# Mutational analysis of an antibody Fv designed against Tritrichomonas foetus thioredoxin

The target was thioredoxin from Tritrichomonas foetus: MNLDNFIDFNENKEKITEKIKSTNGLVVVDFMSPTCSDCRRLAAGLPSVVKAHPDVLFLAVDVSKVETARDDWDIQHIPDVRFYKGSAEHIATIVEGLANQVEEKIRELK

The starting antibody Fv, numbered sequentially along each chain, was: VH: EVQLQQSGAEIVRSGASVKLSCAASGFDLDLYLMHWVKQRPEQGLEWIGWISTMFRLKAYAPKFQGKATMTADTSSNTAYLQLSRLTSEDTAVYFCNGFRADLSGEEIDYWGQGTTLTVSS VL: DVLMTQTPLSLPVSLGDQASISCRSSQSVQSRFGITHLEWYLQKPGQSPKLLIYKASNRYSGVPDRFSGSGSGTDFTLKISRVEAEDLGVYYCFQDFGAPFTFGGGTKLEIK

Co-folded model of the target and the binder:
């Protein structure tokens, strides 16, 4: 399956912010780790959400690969899903949530 | 009809490698997290790890790190488990499992029928 | 690793009996938001495991209401109000709170 609106984006804060600002429309950033059980549960539903919203950009950031992410983004708990629209400042966040909550928030913010 | 069809039983010599398959039909592998589980007689069930093709992510239980390699091929809609440097401890039934949540949050859980692996001396 | 201990190992019953199976974890499998990462599976002879209960008490789709799960923290129970022949097999509890994810040792529900 080829999904153009999902990117593994294990980059520093500067590059993530640049990507957010250069994107027309909603950007959803998922700060996660593959060994986190709540992250696994979120990941079980995210493919359906990504497919349902081809006009939304999804970025996945593995905090175990981007060692500075927890400090740079002030991440207390994962998964930490943040919503952006044209600015470096997020307009919503869902922490330790499920994919249906993320999908509902996308509909609200579009 | 949704199905996970696993490859047939294997008898393999100690020291060799084997690659087990789990072919999905009736659904898109990209929508699921794929898990592998080992079952030995009298020793119960052990979680090996999970893989997501869409997210290009894997996580392994520590005891299977270096022993097991999970891969998937979206063009054939098939997940694979490779086991290396086989010993008698690897003799078991291996199950694949597909797990996802739909847009409403309902969980969907499917299992393959299992593949019996026998490691001979 | 979270050790999952099931009792009894074998539970002989007559059809129509109530059955109760216990699972204890060596540490809490409950998140700080109160979500319990505990599942129950049934494996019938010659078959793969099938999900019965997730998050300790939620019945999976298609599972009869004679099955119920309860418990929190470290102590969990699966109950079957009236055992039917299709319920026979081995029951496993499973935690997916912390990696590596682990199964209990199993409880065989069998005819007395």
């Amino acid at each position: 399956m080829n999904l153009d609106n999902f990117i593994d984006f294990n980059e520093n804060k500067e590059k993530i912010t640049e990507k957010i600002k250069s994107t027309n429309g909603l950007v959803v950033v998922d700060f996660m780790s593959p060994t986190c059980s709540d992250c696994r549960r979120l990941a079980a539903g995210l493919p359906s959400v990504v497919k349902a919203h081809p006009d939304v950009l999804f970025l996945a950031v593995d905090v175990s690969k981007v060692e500075t992410a927890r400090d740079d983004w002030d991440i207390q708990h994962i998964p930490d899903v943040r919503f952006y629209k044209g600015s470096a400042e997020h307009i919503a966040t869902i922490v330790e949530g499920l994919a249906n909550q993320v999908e509902e928030k996308i509909r609200e913010l579009k | 009809e949704v199905q996970l069809q696993q490859s047939g039983a294997e008898i393999v010599r100690s020291g060799a490698s084997v690659k087990l398959s789990c072919a999905a039909s009736g659904f898109d592998l990209d929508l699921y997290l794929m898990h592998w589980v080992k079952q030995r007689p009298e020793q119960g069930l052990e979680w090996i790890g999970w893989i997501s093709t869409m997210f290009r992510l894997k996580a392994y239980a520590p005891k299977f790190q270096g022993k097991a390699t999970m891969t998937a091929d979206t063009s054939s809609n098939t997940a694979y488990l490779q086991l290396s440097r086989l010993t008698s401890e690897d003799t078991a039934v291996y199950f694949c499992n597909g797990f996802r949540a739909d847009l409403s949050g309902e969980e969907i859980d499917y299992w393959g029928q299992g593949t019996t692996l026998t490691v001979s001396s | 690793d979270v050790l999952m201990t099931q009792t009894p190992l074998s539970l002989p019953v007559s059809l129509g009996d109530q059955a109760s199976i216990s699972c204890r974890s060596s540490q809490s499998v409950q998140s700080r938001f109160g979500i319990t990462h505990l599942e129950w599976y049934l494996q019938k002879p010659g078959q793969s495991p099938k999900l019965l209960i997730y998050k300790a008490s939620n019945r999976y789709s298609g599972v009869p209401d004679r099955f119920s799960g309860s418990g929190s923290g470290t102590d969990f129970t699966l109950k079957i109000s009236r055992v039917e022949a299709e319920d026979l097999g081995v029951y496993y509890c499973f935690q997916d709170f912390g990696a590596p994810f682990t199964f209990g040792g199993g409880t065989k529900l069998e005819i007395k």

All structures and effects on binding described here were predicted by computation, and none was measured.

## 1. Heavy-chain L33M

Heavy-chain L33, in CDR-H1, lay against R40, A43 and A44 of a target helix and was mutated to methionine. The modelled interaction became far weaker, and the starting design remained the reference. The mutant could not be placed reliably on the target, so its contacts were unknown. A flexible, unbranched side chain may have fitted this surface less well than leucine.

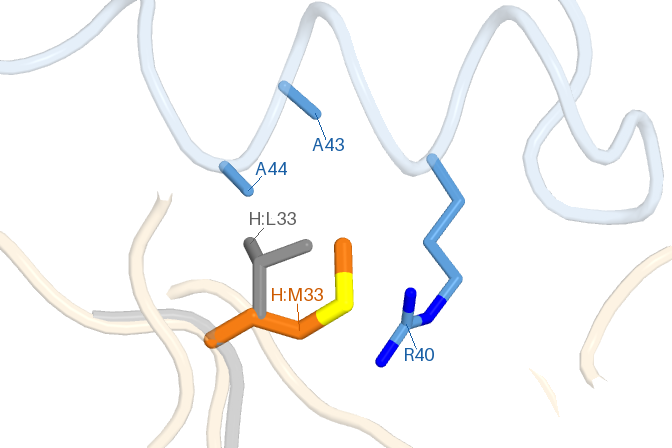
Heavy-chain L33M near target R40, A43 and A44, with the old side chain in gray, the new one in orange and target residues in blue. These views use one predicted model apiece and draw its polar contacts as dashes; the text counts only contacts that most of the models share.

## 2. Heavy-chain A101P

In CDR-H3, heavy-chain A101 formed a backbone-to-backbone hydrogen bond with target A44. Its mutation to proline greatly weakened the modelled interaction and was not retained. No dependable binding geometry emerged. Proline lacks an amide hydrogen and restricts the backbone, and either property could have disrupted the close approach of this loop to the helix.

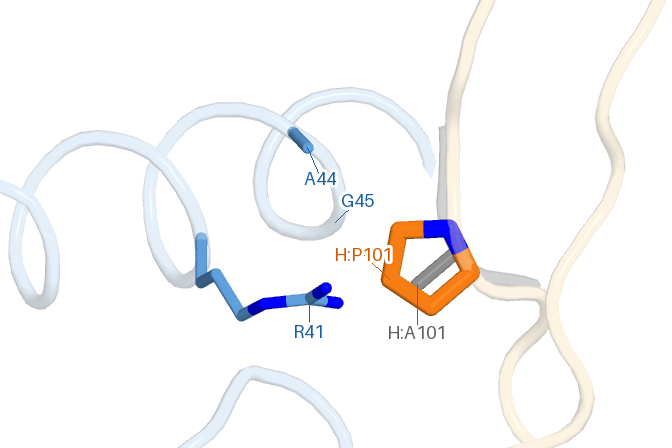
Heavy-chain A101P with target R41, A44 and G45.

## 3. Heavy-chain L33Y

This mutant placed tyrosine where heavy-chain L33 met target R40, A43 and A44. The modelled interaction was much weaker than in the reference, which was kept. The position of the antibody was again uncertain. One possible cause was the tyrosine hydroxyl, which would need both room and a hydrogen-bonding partner on a surface formed partly by alanine methyl groups.

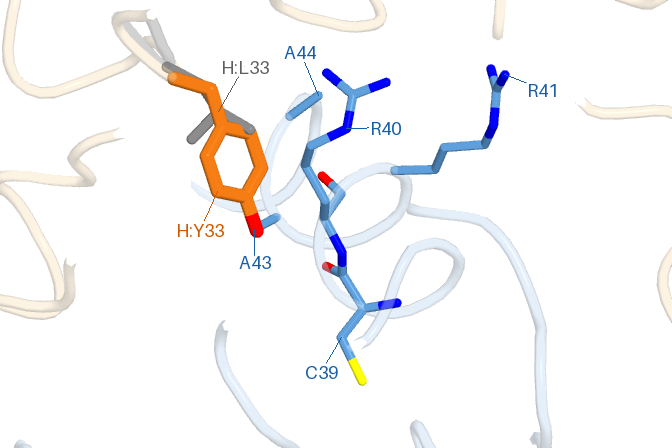
Heavy-chain L33Y, with the mutant laid onto the earlier design's pose, beside target C39, R40, R41, A43 and A44.

## 4. Light-chain F33S

Light-chain F33, in CDR-L1, rested against E96 in a target loop and was replaced by serine. The modelled interaction grew stronger, and this mutant became the reference. The serine still touched target E96, while light-chain S31 gained a hydrogen bond to target D38 and light-chain K55 came against target R41. A small polar residue probably suited these acidic surroundings better than a phenyl ring and may have let the loop settle closer.

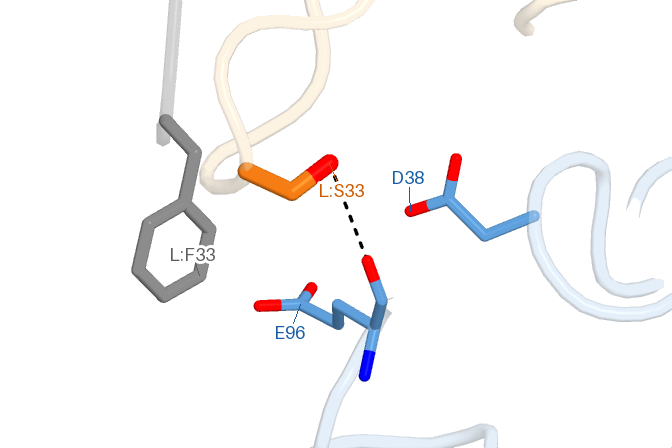
Light-chain F33S with target D38 and E96.

## 5. Heavy-chain L33V

The mutation L33V shortened the heavy-chain residue facing target R40, A43 and A44. It left the modelled interaction about the same, so the reference stood. Valine reached the same target residues, and heavy-chain F99 gained contact with target R41, although the new contacts of light-chain S31 and K55 disappeared. A compact nonpolar side chain was apparently adequate here, with gains and losses perhaps cancelling.

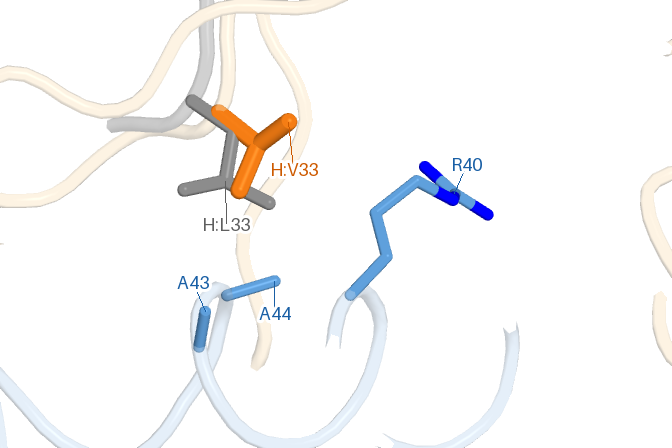
Heavy-chain L33V with target R40, A43 and A44.

## 6. Heavy-chain R56L

Heavy-chain R56, in CDR-H2, formed a salt bridge with D8 on a target strand and was mutated to leucine. No clear change in the modelled interaction followed, and arginine was kept. Leucine only grazed target D8. The salt bridge therefore seemed to contribute little, as is common when paired charges can also be solvated by water.

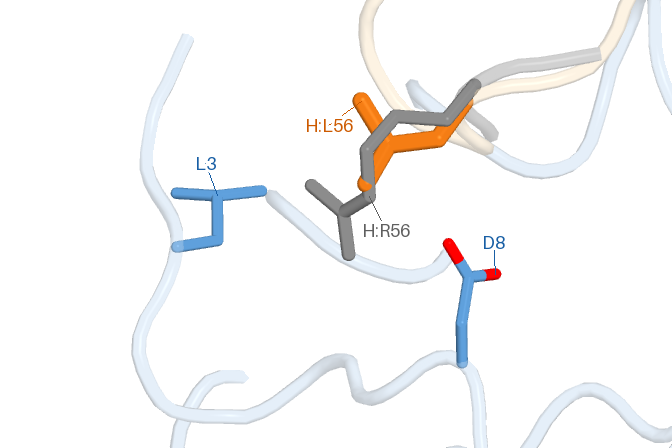
Heavy-chain R56L with target L3 and D8.

## 7. Heavy-chain D30E

Heavy-chain D30, in CDR-H1, touched target M1 and hydrogen-bonded to its backbone. With glutamate in its place, the modelled interaction was essentially unchanged, as was the reference. Both the contact and the hydrogen bond persisted, suggesting that the target's N-terminus could accommodate an acidic side chain of either length.

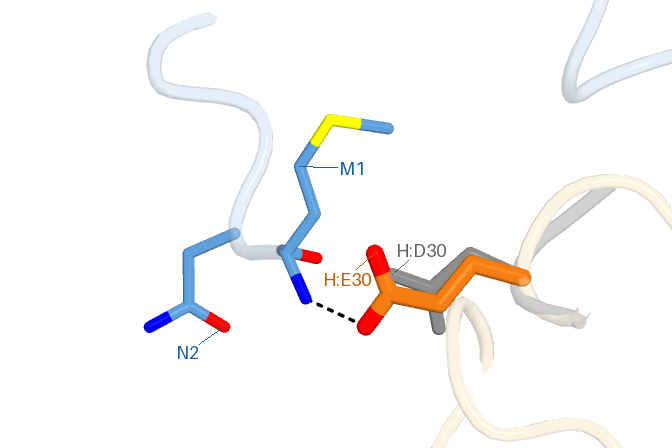
Heavy-chain D30E with target M1 and N2.

## 8. Heavy-chain A101E

Glutamate was introduced at heavy-chain A101, whose backbone was hydrogen-bonded to that of target A44. The modelled interaction held at about the reference level, and the mutation was not adopted. E101 preserved the backbone bond and also lay against target A44, while light-chain S31 lost its bond to target D38. Together with the proline result, this suggested that the position needed an ordinary backbone more than a small side chain.

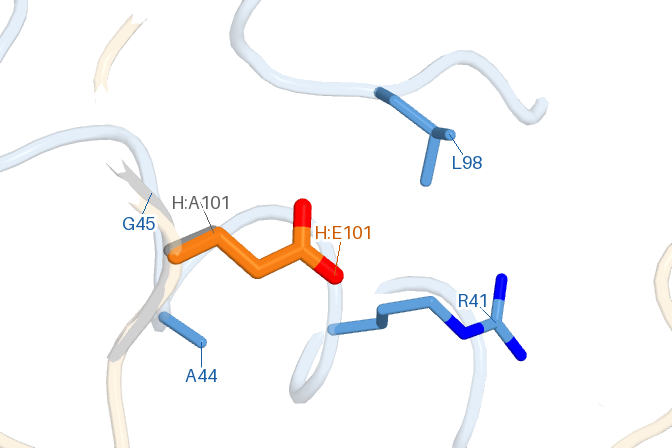
Heavy-chain A101E with target R41, A44, G45 and L98.

## 9. Heavy-chain A101K

The same heavy-chain alanine, with its backbone bond to target A44, was next mutated to lysine. This weakened the modelled interaction, and alanine stayed. Like glutamate, lysine kept the bond and leaned on target A44, but light-chain S31, S33 and K55 lost their contacts with target D38, E96 and R41, respectively. Since a long acidic residue had been tolerated, the likelier cause was positive charge near a helix that already carried R40 and R41.

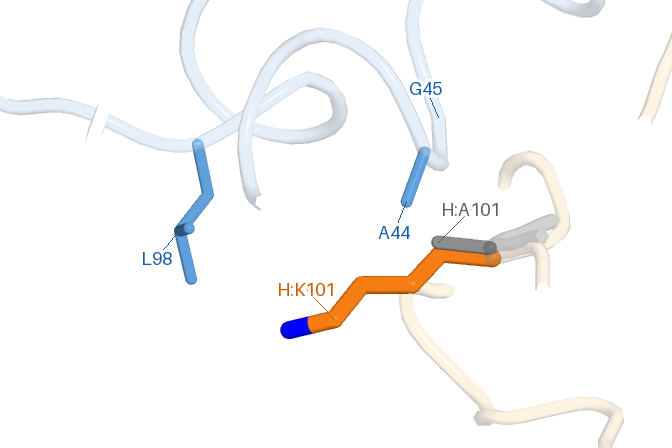
Heavy-chain A101K with target A44, G45 and L98.

## 10. Heavy-chain D102W

Heavy-chain D102, in CDR-H3, had no persistent contact with the target and was changed to tryptophan. A large drop in the strength of the modelled interaction resulted, leaving the reference in place.

The tryptophan made only marginal contact with target S48. Heavy-chain A101 lost its backbone bond to target A44, and heavy-chain L103 left target S48. At the other end of the helix, heavy-chain A59 replaced L57 against target P34, and light-chain D96 and A99 gained contacts with target S37 and T35. The bulky ring, or the loss of the aspartate, probably displaced CDR-H3 and shifted the antibody.

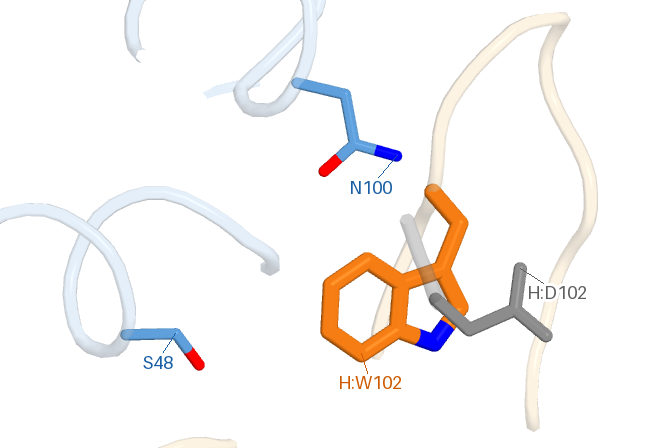
Heavy-chain D102W, with the old binder laid onto the new pose, beside target S48 and N100.

## 11. Heavy-chain L33I

Isoleucine was substituted for heavy-chain L33, the residue against target R40, A43 and A44. The modelled interaction became weaker, and the mutant was set aside. I33 retained the target alanines but no longer reached R40. Valine is also β-branched and had been tolerated, so branching alone did not account for the result; the exact shape of the side chain seemed to matter.

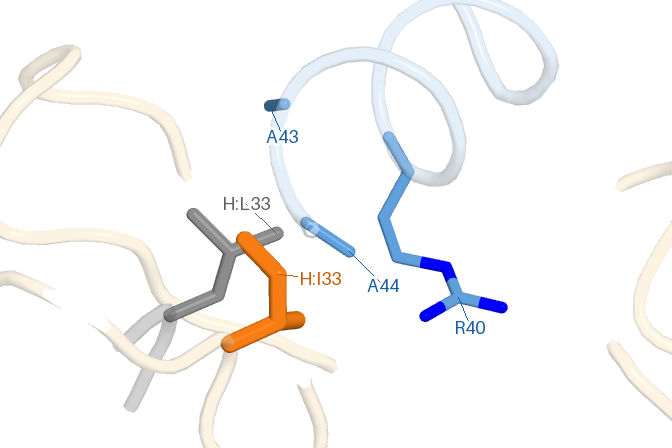
Heavy-chain L33I with target R40, A43 and A44.

## 12. Heavy-chain M54F

Heavy-chain M54, in CDR-H2, occupied a hydrophobic patch formed by target M1, L3, P47 and V50. Mutation to phenylalanine strengthened the modelled interaction, and the mutant, which also carried light-chain F33S, became the reference.

The ring gave up target M1 but reached F6 while keeping L3, P47 and V50. Target R40 also changed partners: it gained hydrogen bonds to the backbones of light-chain D96 and F97, while losing its bond to heavy-chain H35 and its packing with heavy-chain F99 and light-chain D96. A broad, rigid ring probably filled the patch better than methionine.

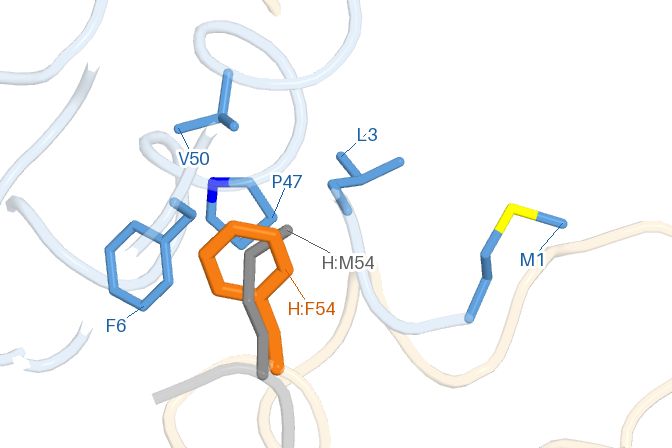
Heavy-chain M54F with target M1, L3, F6, P47 and V50.

## 13. Heavy-chain L31G

In CDR-H1, heavy-chain L31 covered target P47, and mutation to glycine removed its side chain. The result was a weaker modelled interaction, so leucine was retained. Glycine scarcely reached the proline. Target R40 returned from the light-chain backbone to heavy-chain H35 and L33, and light-chain S33 lost a hydrogen bond to target D38. Reduced nonpolar burial, perhaps with a more flexible loop, was the likely cause.

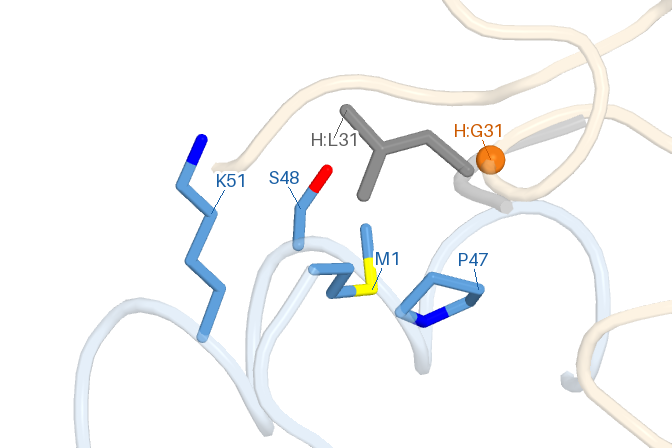
Heavy-chain L31G with target M1, P47, S48 and K51.

## 14. Heavy-chain F54I

Heavy-chain F54, which contacted target L3, F6, P47 and V50, was mutated to isoleucine. The modelled interaction weakened, and phenylalanine remained in the reference. Isoleucine touched target L3 and F6 but not P47 or V50, and target R40 again exchanged its light-chain backbone bonds for one to heavy-chain H35. Hydrophobicity alone thus appeared insufficient, since the shorter side chain could not span the patch from strand to helix.

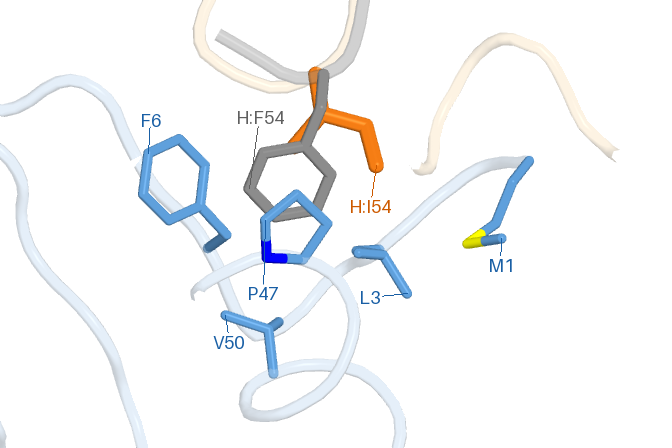
Heavy-chain F54I with target M1, L3, F6, P47 and V50.

## 15. Heavy-chain L33F

In the current reference, heavy-chain L33 touched only target A44, and it was mutated to phenylalanine. The modelled interaction became stronger, and the mutation was carried forward.

The ring covered both target A43 and A44, although heavy-chain W50, heavy-chain R56 and light-chain I35 lost their contacts with target R40, D8 and L98, respectively. A flat nonpolar face plausibly suited the small alanine side chains. The contrast with tyrosine might have reflected the hydroxyl, but tyrosine had been tested before light-chain F33S and heavy-chain M54F were present, so the background could also have been responsible.

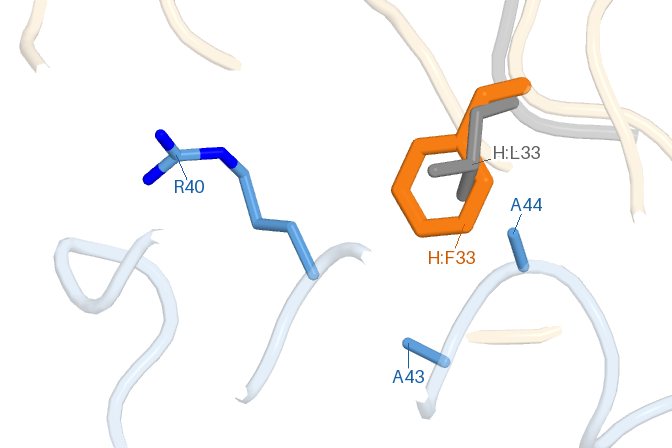
Heavy-chain L33F with target R40, A43 and A44.

## Resulting design and requirements of the target

The best design combined light-chain F33S with heavy-chain M54F and L33F. Its interface was predicted with confidence, and its modelled interaction was far stronger than that of the starting design.

Its sequence was: VH: EVQLQQSGAEIVRSGASVKLSCAASGFDLDLYFMHWVKQRPEQGLEWIGWISTFFRLKAYAPKFQGKATMTADTSSNTAYLQLSRLTSEDTAVYFCNGFRADLSGEEIDYWGQGTTLTVSS VL: DVLMTQTPLSLPVSLGDQASISCRSSQSVQSRSGITHLEWYLQKPGQSPKLLIYKASNRYSGVPDRFSGSGSGTDFTLKISRVEAEDLGVYYCFQDFGAPFTFGGGTKLEIK

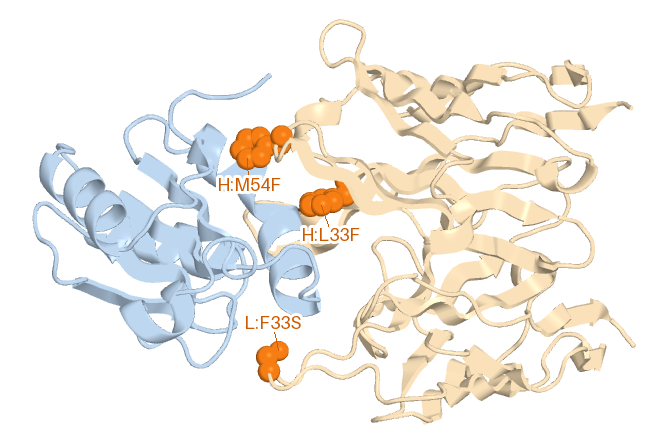
The whole final complex, with the target in pale blue, the binder in pale orange and side chains that differ from the start as orange spheres.

The predictions favored nonpolar coverage of the target's helical surface and the adjoining strand. Phenylalanine was preferred at heavy-chain 54, against target F6, P47 and V50, and at heavy-chain 33, against target A43 and A44. Leucine at heavy-chain 31 was preferred to glycine over target P47. In CDR-H3, the predictions favored preserving the backbone bond from heavy-chain 101 to target A44, with alanine or glutamate, and keeping aspartate at 102.

Near target D38 and E96, they favored a small polar residue at light-chain 33, where serine ended up hydrogen-bonded to D38. Target R41 was paired with heavy-chain E107 and light-chain E39 and D96, target R40 with the CDR-L3 backbone, and target E96 with light-chain R32, although none of these binder residues was mutated. The salt bridge from heavy-chain R56 appeared dispensable, and either acidic residue served at heavy-chain 30.

In the backgrounds tested, the predictions disfavored methionine, tyrosine or isoleucine at heavy-chain 33, isoleucine at 54, glycine at 31, proline or lysine at 101, and tryptophan at 102.